A surface that mixes exposed hydrophobic side chains with clusters of charge poses a double problem: a binder must cover the nonpolar patches while finding partners for the polar groups it takes out of water. The target here, an integrase SAM-like N-terminal domain-containing protein from Eubacteriales, presents such a surface to an antibody Fv.

Target sequence: MFNLFLLKALINEIETGFYIEPSKISFSEYLTMWLETMKNKVKETTWNEYMYRTKRWRKTSIATKPLQKIMPMDTEIELQRFNLNPARTKDLYVVAKEALKKLLR

Starting design: VH: QVQLQQSGADLVRPGASVKLSCTASGFIFEINIMHWVKQRPEQGLEWIGRIEPDDGDTKYAPKFQDKATLTADTSSNTAYLQLSSLTSEDTAVYYCGRGERIYSWGQGTTLTVSS VL: DIVMTQSQKLMSTSVGDRVSITCKASQIVDDYVAWYQQKPGQSPKPLIYLANNRMTGVPDRFTGSGSGTDFTLTINNVQSDDLADYFCLQLYDLPFTFGAGTKLELK

Backbone model:
């Protein structure tokens, strides 16, 4: 599903006091790492928007699943559980897609 | 580099309250889960609870529900453990920890409750 | 609460030996087990996460194994620097719970 080589490269980009094997990283752990890398790459207002929108994902039951085991149906089920209007649902989908973008090659 | 710097050793009387601190650097504090752990020689390591600093959401072990209060101040990158109604059973070393699986630990704070 | 039982409180060994430290969960915890090393006067140091994955900088003579309820930390070719207390931790369900620890010492 996701490119482990690119995930390993992203993990190595972060100056870390820890290392998580790419095949074992959870969705919430990845989103936290992604937010850390983006802090210096986007405007503060954009970063705060990312933080707000990824927070809903970090609260889901799939947040602790290994990233490599998350299926498209898992994300669709969670979007339905948010019970948001279509525009807000799209906003949550877009932030998840942006966070995972570099891994989907 | 990731650092968790805890407040210094404290000596307090029974019945008092105390607030222990853990100041973070080297990572974005508000998005990282912070844990607190108690260690006593005969009871070992006990998980107290955790806090998500960005919205203050907390979870506690049932044993500590009425003893401990976790707070976080994102402006100072500091997590706090408040312990109330202190007894000799609260004499311990207290650690803070960072991350979903507790990747990093502070150096520990020794709390002594003595009359 | 999930109870994590380390049945051996103390293990005596010699440099170069292979030792196995066990940890048993009172219910299924899948692979959500971590192992920590603690030396006197120090905070716990993470060794293993998710039952069998070494943290960065941990020597490959440390291996974790098991799933479900039965977990083992194996130290091959024990060195004097490995003499410490070892704890398991389950991260499956709240409250998170530690084993009581196993002290490793030289004969």
């Amino acid at each position: 599903m996701f490119n482990l080589f690119l995930l390993k490269a992203l993990i190595n980009e972060i100056e870390t006091g820890f290392y998580i094997e790419p095949s074992k990283i959870s969705f919430s752990e990845y989103l936290t790492m992604w937010l850390e890398t983006m802090k210096n790459k986007v405007k503060e207002t954009t970063w705060n928007e990312y933080m707000y929108r990824t927070k809903r994902w970090r609260k889901t039951s799939i947040a602790t699943k290994p990233l490599q085991k998350i299926m498209p149906m898992d994300t669709e089920i969670e979007l339905q559980r948010f019970n948001l209007n279509p525009a807000r649902t799209k906003d949550l989908y877009v932030v998840a897609k942006e966070a995972l973008k570099k891994l989907l090659r | 580099q990731v650092q968790l710097q805890q407040s210094g050793a404290d000596l307090v009387r029974p019945g008092a309250s105390v607030k222990l601190s853990c100041t973070a650097s080297g990572f974005i504090f508000e998005i990282n889960i912070m844990h607190w752990v108690k260690q006593r020689p005969e009871q070992g390591l006990e998980w107290i609870g955790r806090i998500e600093p960005d919205d203050g959401d907390t979870k506690y072990a049932p044993k500590f529900q009425d003893k401990a209060t976790l707070t976080a101040d994102t402006s100072s990158n500091t997590a706090y453990l408040q312990l109330s109604s202190l007894t000799s059973e609260d004499t311990a070393v207290y650690y803070c920890g960072r991350g979903e699986r507790i990747y990093s630990w502070g150096q520990g704070t020794t709390l002594t409750v003595s009359s | 609460d999930i109870v994590m039982t380390q049945s051996q409180k103390l293990m005596s060994t010699s440099v170069g030996d292979r030792v196995s430290i066990t940890c048993k969960a009172s219910q299924i915890v899948d692979d959500y087990v971590a192992w920590y090393q603690q030396k006197p006067g120090q905070s716990p140091k993470p060794l293993i996460y998710l039952a069998n994955n070494r943290m960065t900088g941990v020597p490959d003579r440390f291996t974790g194994s098991g799933s479900g309820t039965d977990f083992t930390l194996t130290i091959n070719n024990v060195q004097s620097d490995d003499l410490a207390d070892y704890f398991c931790l389950q991260l499956y369900d709240l409250p998170f719970t530690f084993g009581a620890g196993t002290k490793l010492e030289l004969k």

All structures and changes in binding described here are computed predictions, not measurements. Binder residues carry H: or L: for the heavy or light chain, target residues have no prefix, and numbering runs sequentially along each chain.

Initially, H:I28 and H:I31 of CDR-H1 lie against a helical patch around W47. The carboxylates of CDR-H2 face K55, R58 and K59, CDR-H3 meets F18, I20 and E29, and the light chain reaches the loop bearing E21 and K24. Each candidate is built on, and compared with, the best design so far, called the baseline.

The first candidate carries L:N53S in CDR-L2, where the asparagine only grazes E21 and K24. The modelled interaction gets stronger, and the change is kept. Serine makes just as little contact, but L:N52 and the backbone of L:L50 now hydrogen-bond to K24, and H:E100 to S26. The smaller residue may let its neighbours settle against the target.

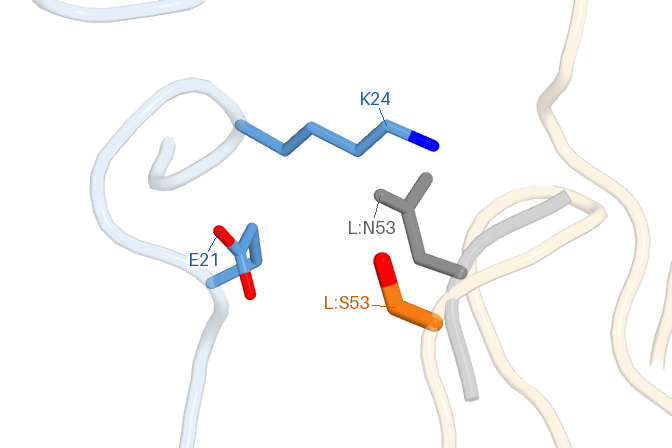
L:N53S beside E21 and K24, with the old side chain gray, the new one orange and target residues blue. Throughout, dashed lines are the polar contacts of just the one model drawn; only those that persist from model to model count as bonds in the text.

Next comes H:N32H + H:R101K. The asparagine in CDR-H1 hydrogen-bonds to E36, and the arginine in CDR-H3 rests on E29 in a salt bridge. This candidate is expected to be a stronger binder and becomes the baseline. Histidine keeps the hydrogen bond and adds packing against T32, while lysine preserves the salt bridge. The ring's extra contact is a plausible cause, although this comparison cannot separate the changes.

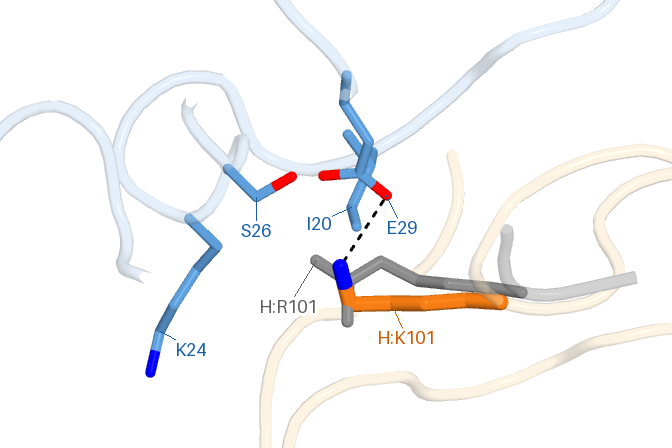
H:R101K with I20, K24, S26 and E29.

In CDR-H2, H:D54L + H:D55Y replaces two aspartates that lie against K55, the first pairing with R58 and the second with K55 and K59. The modelled interaction gets much weaker, so both aspartates stay. No reliable bound arrangement emerges. Lost charge complementarity, added bulk or both could be responsible.

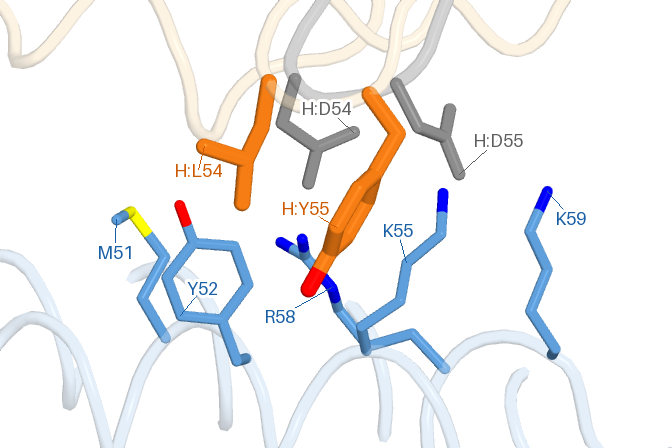
H:D54L + H:D55Y with M51, Y52, K55, R58 and K59.

L:S53L alters the serine at the fringe of E21 and K24. A weaker binder is expected, and serine is retained. Leucine does pack against E21, but a nonpolar group is probably a poor replacement for water beside a carboxylate.

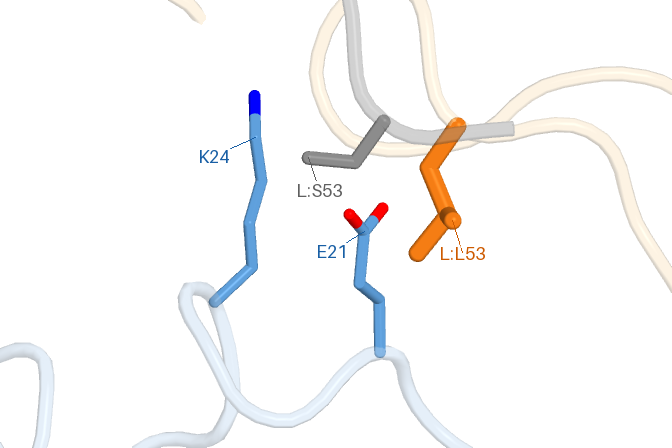
L:S53L near E21 and K24.

In CDR-L1, L:Y32K replaces a tyrosine that just brushes T64 and P66. Here the modelled interaction strengthens, and lysine joins the baseline. It has no persistent target contact of its own. Elsewhere, L:S53 gains a hydrogen bond to K24 as L:D31 loses its salt bridge to that residue, an exchange that does not clearly explain the gain.

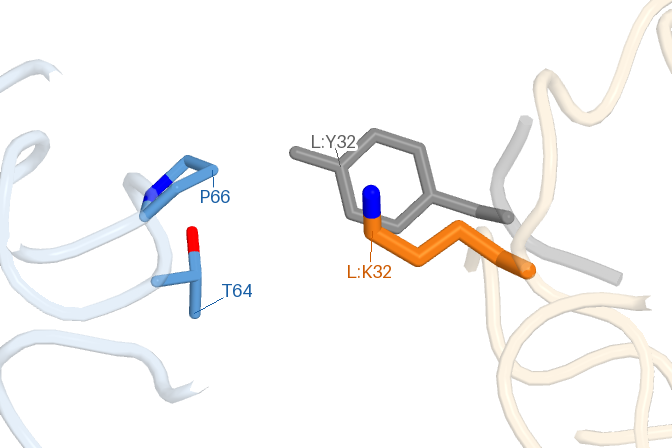
L:Y32K with T64 and P66.

H:I31R + L:S53N changes an isoleucine nestled among T32, L35, W47 and M51, together with the serine now bonded to K24. The candidate is expected to be a much weaker binder and is set aside. Its placement on the target is too uncertain to describe. Forcing a long, charged side chain into a mostly hydrophobic patch is a likely cost, though undoing the earlier serine change may contribute.

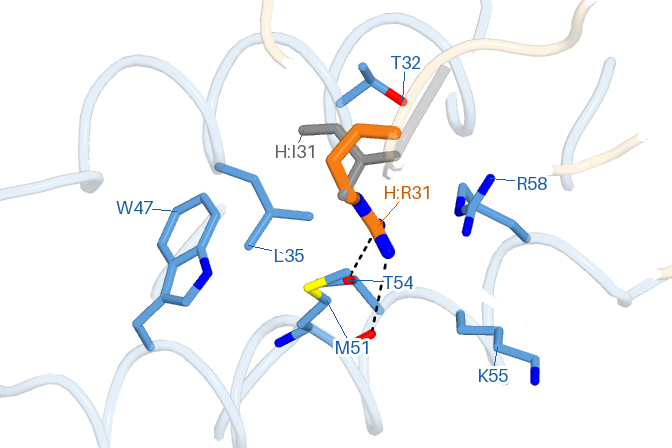
H:I31R among T32, L35, W47 and M51.

H:K101R restores arginine where lysine pairs with E29. The modelled interaction is essentially unchanged, and lysine remains. Arginine keeps the salt bridge and adds packing on E29, while H:E52 loses its bridge to R58. Either cation seems to serve, suggesting that H:N32H supplied the earlier joint gain.

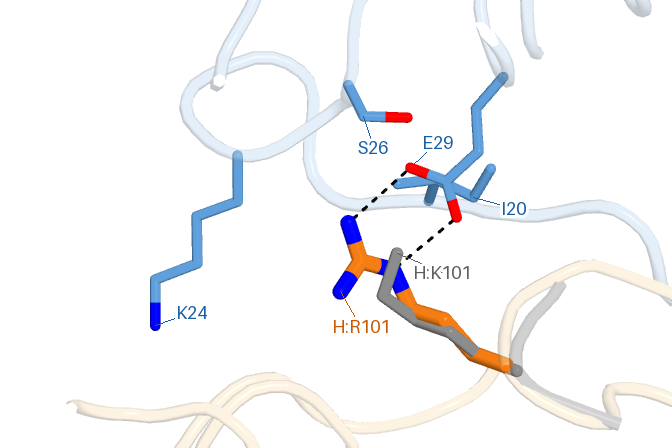
H:K101R alongside I20, K24, S26 and E29.

H:I31F puts an aromatic ring in place of the isoleucine touching T32, L35, W47 and M51. The modelled interaction becomes far weaker, and the change is dropped. With no dependable structure of the complex, the reason is tentative: phenylalanine is also hydrophobic, so the patch probably selects for size and shape as well.

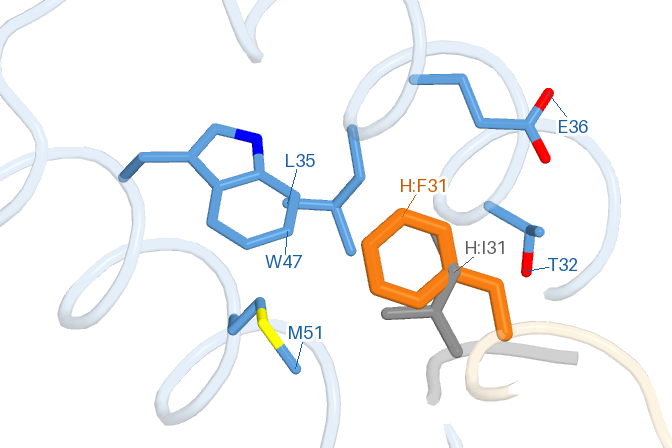
H:I31F with T32, L35, E36, W47 and M51.

H:I28R + H:D54Q alters two loops. The isoleucine lies against E36, K39 and W47, with a backbone hydrogen bond to E36; the aspartate now pairs with both K55 and R58. This candidate is expected to be a weaker binder, leaving the baseline in place. Arginine retains the old contacts and adds a salt bridge to E44. Glutamine touches M51 and K55 and hydrogen-bonds to R58 and the M51 backbone, but the aspartate's salt bridges disappear, as does one between H:E52 and K55. Those losses, or the cost of placing a charge where isoleucine sat, may outweigh the new contacts.

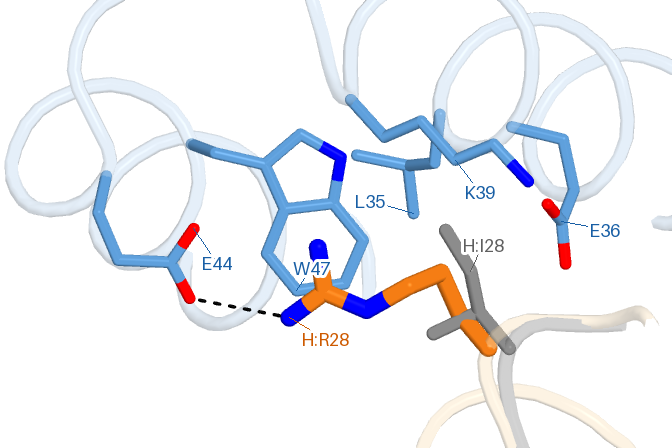
H:I28R with L35, E36, K39, E44 and W47.

In CDR-L2, L:L50I changes a leucine that leans on K24 and hydrogen-bonds to it through the backbone. Predicted binding stays about level, so the change is not adopted. Isoleucine keeps the packing without the hydrogen bond, which suggests that this bond is not decisive.

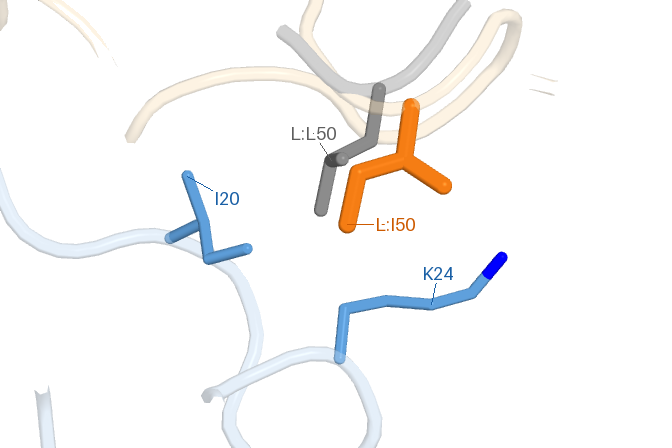
L:L50I beside I20 and K24.

H:Y103M + L:L50V changes that same leucine along with a CDR-H3 tyrosine that touches F18, I20 and E29 and hydrogen-bonds to E29. The modelled interaction gets stronger, and both changes are carried forward. Methionine covers F18 and I20 but releases E29, while valine keeps both kinds of contact with K24. Nearby, H:R98 settles on F18, and H:K101 packs against E29 and bonds to the K24 backbone; H:E52 loses its bridge to R58. Slimmer side chains may allow a closer fit, but neither change can be credited alone.

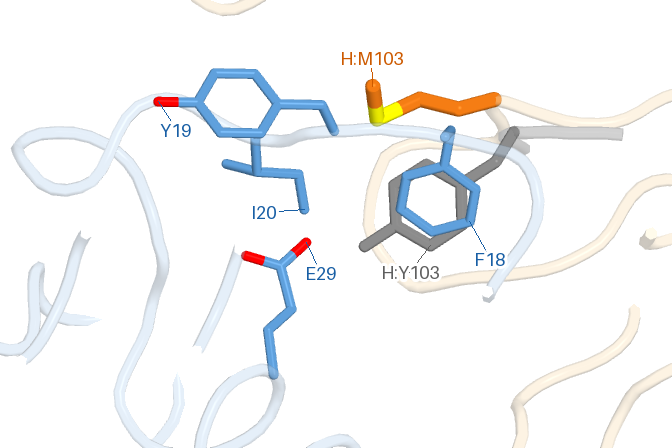
H:Y103M with F18, Y19, I20 and E29.

H:D54Q now appears by itself, replacing the aspartate paired with K55 and R58. The candidate is expected to bind about as well as the baseline, which keeps aspartate. Glutamine again touches M51 and K55 and bonds to R58 and the M51 backbone, perhaps compensating for the lost charge. This points to H:I28R as the liability in the earlier pair, although the baseline has since changed.

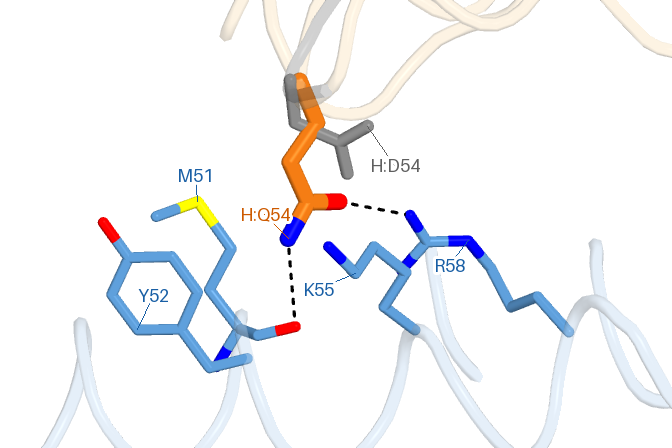
H:D54Q with M51, Y52, K55 and R58.

H:I31P + L:S53L replaces the isoleucine on T32, L35, W47 and M51 and the serine, which now hydrogen-bonds to both E21 and K24. A much weaker binder is expected, and neither change is kept. Proline no longer reaches W47, and leucine touches E21 and K24 without bonding to them. Contacts shift elsewhere too, with H:E30 gaining M51 and H:R98 leaving F18. Both changes may cost something, since proline also constrains the backbone and this leucine was already unfavorable alone.

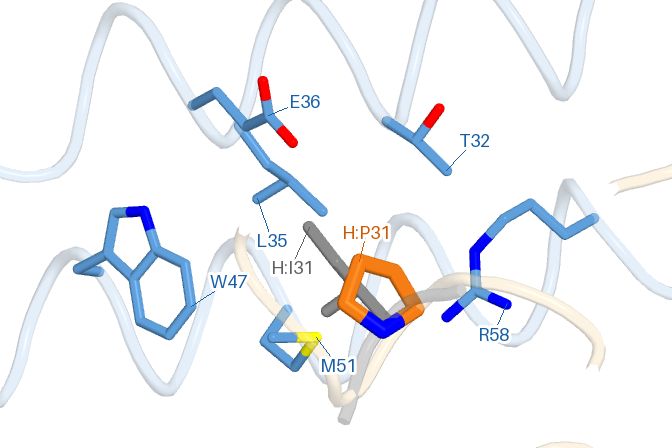
H:I31P among T32, L35, W47 and M51.

H:D54S shortens the side chain that pairs with K55 and R58. The modelled interaction holds roughly steady, and the baseline stands. Serine hardly reaches M51 and K55, but H:E52 picks up R58, while H:E100 loses its bond to S28. Neighbouring carboxylates appear able to cover for this aspartate.

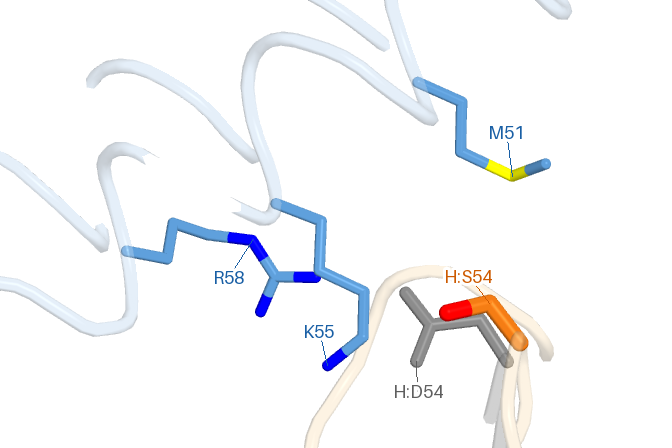
H:D54S near M51, K55 and R58.

H:F27I + L:M55L changes a CDR-H1 phenylalanine in faint contact with E36 and a CDR-L2 methionine in faint contact with F18. No appreciable difference in binding is predicted, and the pair is not adopted. Isoleucine now lies against F18, whereas leucine makes no lasting contact, so small effects may offset each other.

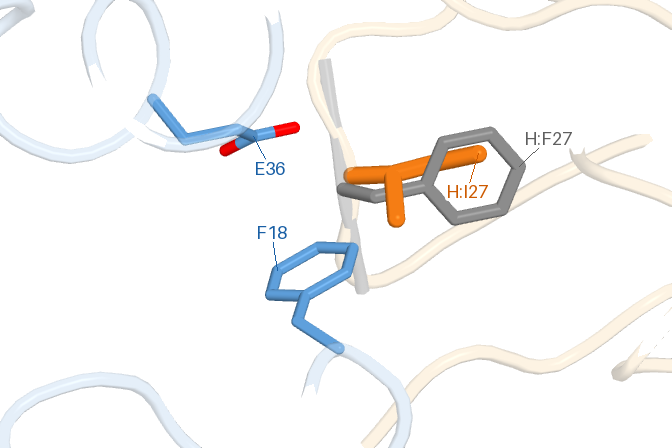
H:F27I with F18 and E36.

The best design overall combines H:N32H + H:R101K + H:Y103M + L:Y32K + L:L50V + L:N53S. It is expected to be a much stronger binder than the starting Fv, with moderate confidence in its modelled interface.

Final design: VH: QVQLQQSGADLVRPGASVKLSCTASGFIFEIHIMHWVKQRPEQGLEWIGRIEPDDGDTKYAPKFQDKATLTADTSSNTAYLQLSSLTSEDTAVYYCGRGEKIMSWGQGTTLTVSS VL: DIVMTQSQKLMSTSVGDRVSITCKASQIVDDKVAWYQQKPGQSPKPLIYVANSRMTGVPDRFTGSGSGTDFTLTINNVQSDDLADYFCLQLYDLPFTFGAGTKLELK

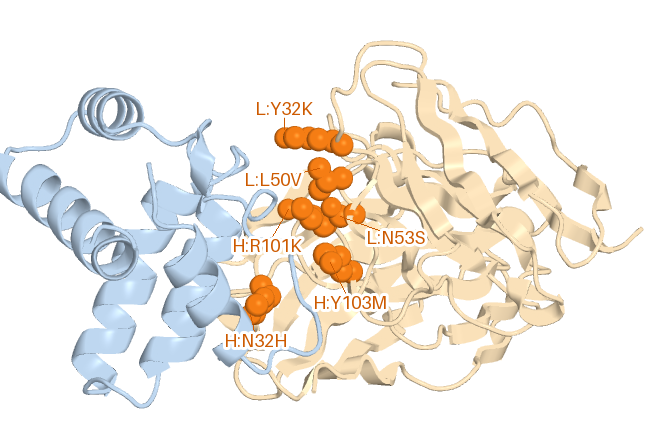
The final complex, with the target pale blue, the binder pale orange and side chains that differ from the start as orange spheres.

For this target, the predictions favor isoleucines at H:28 and H:31 against the W47 patch, with histidine at H:32 spanning T32 and E36. They favor an acidic CDR-H2 opposite K55, R58 and K59, although H:54 tolerates glutamine or serine. Either lysine or arginine at H:101 suits E29. Methionine at H:103, over F18 and I20, does well together with valine at L:50 against K24. Small, polar serine is preferred at L:53, and lysine over tyrosine at L:32, the latter for unclear reasons. The changes to avoid are leucine at L:53, bulky uncharged residues at H:54 and H:55 together, probably arginine at H:28, and above all substitution at H:31, where every candidate bearing arginine, phenylalanine or proline is predicted to bind much more weakly.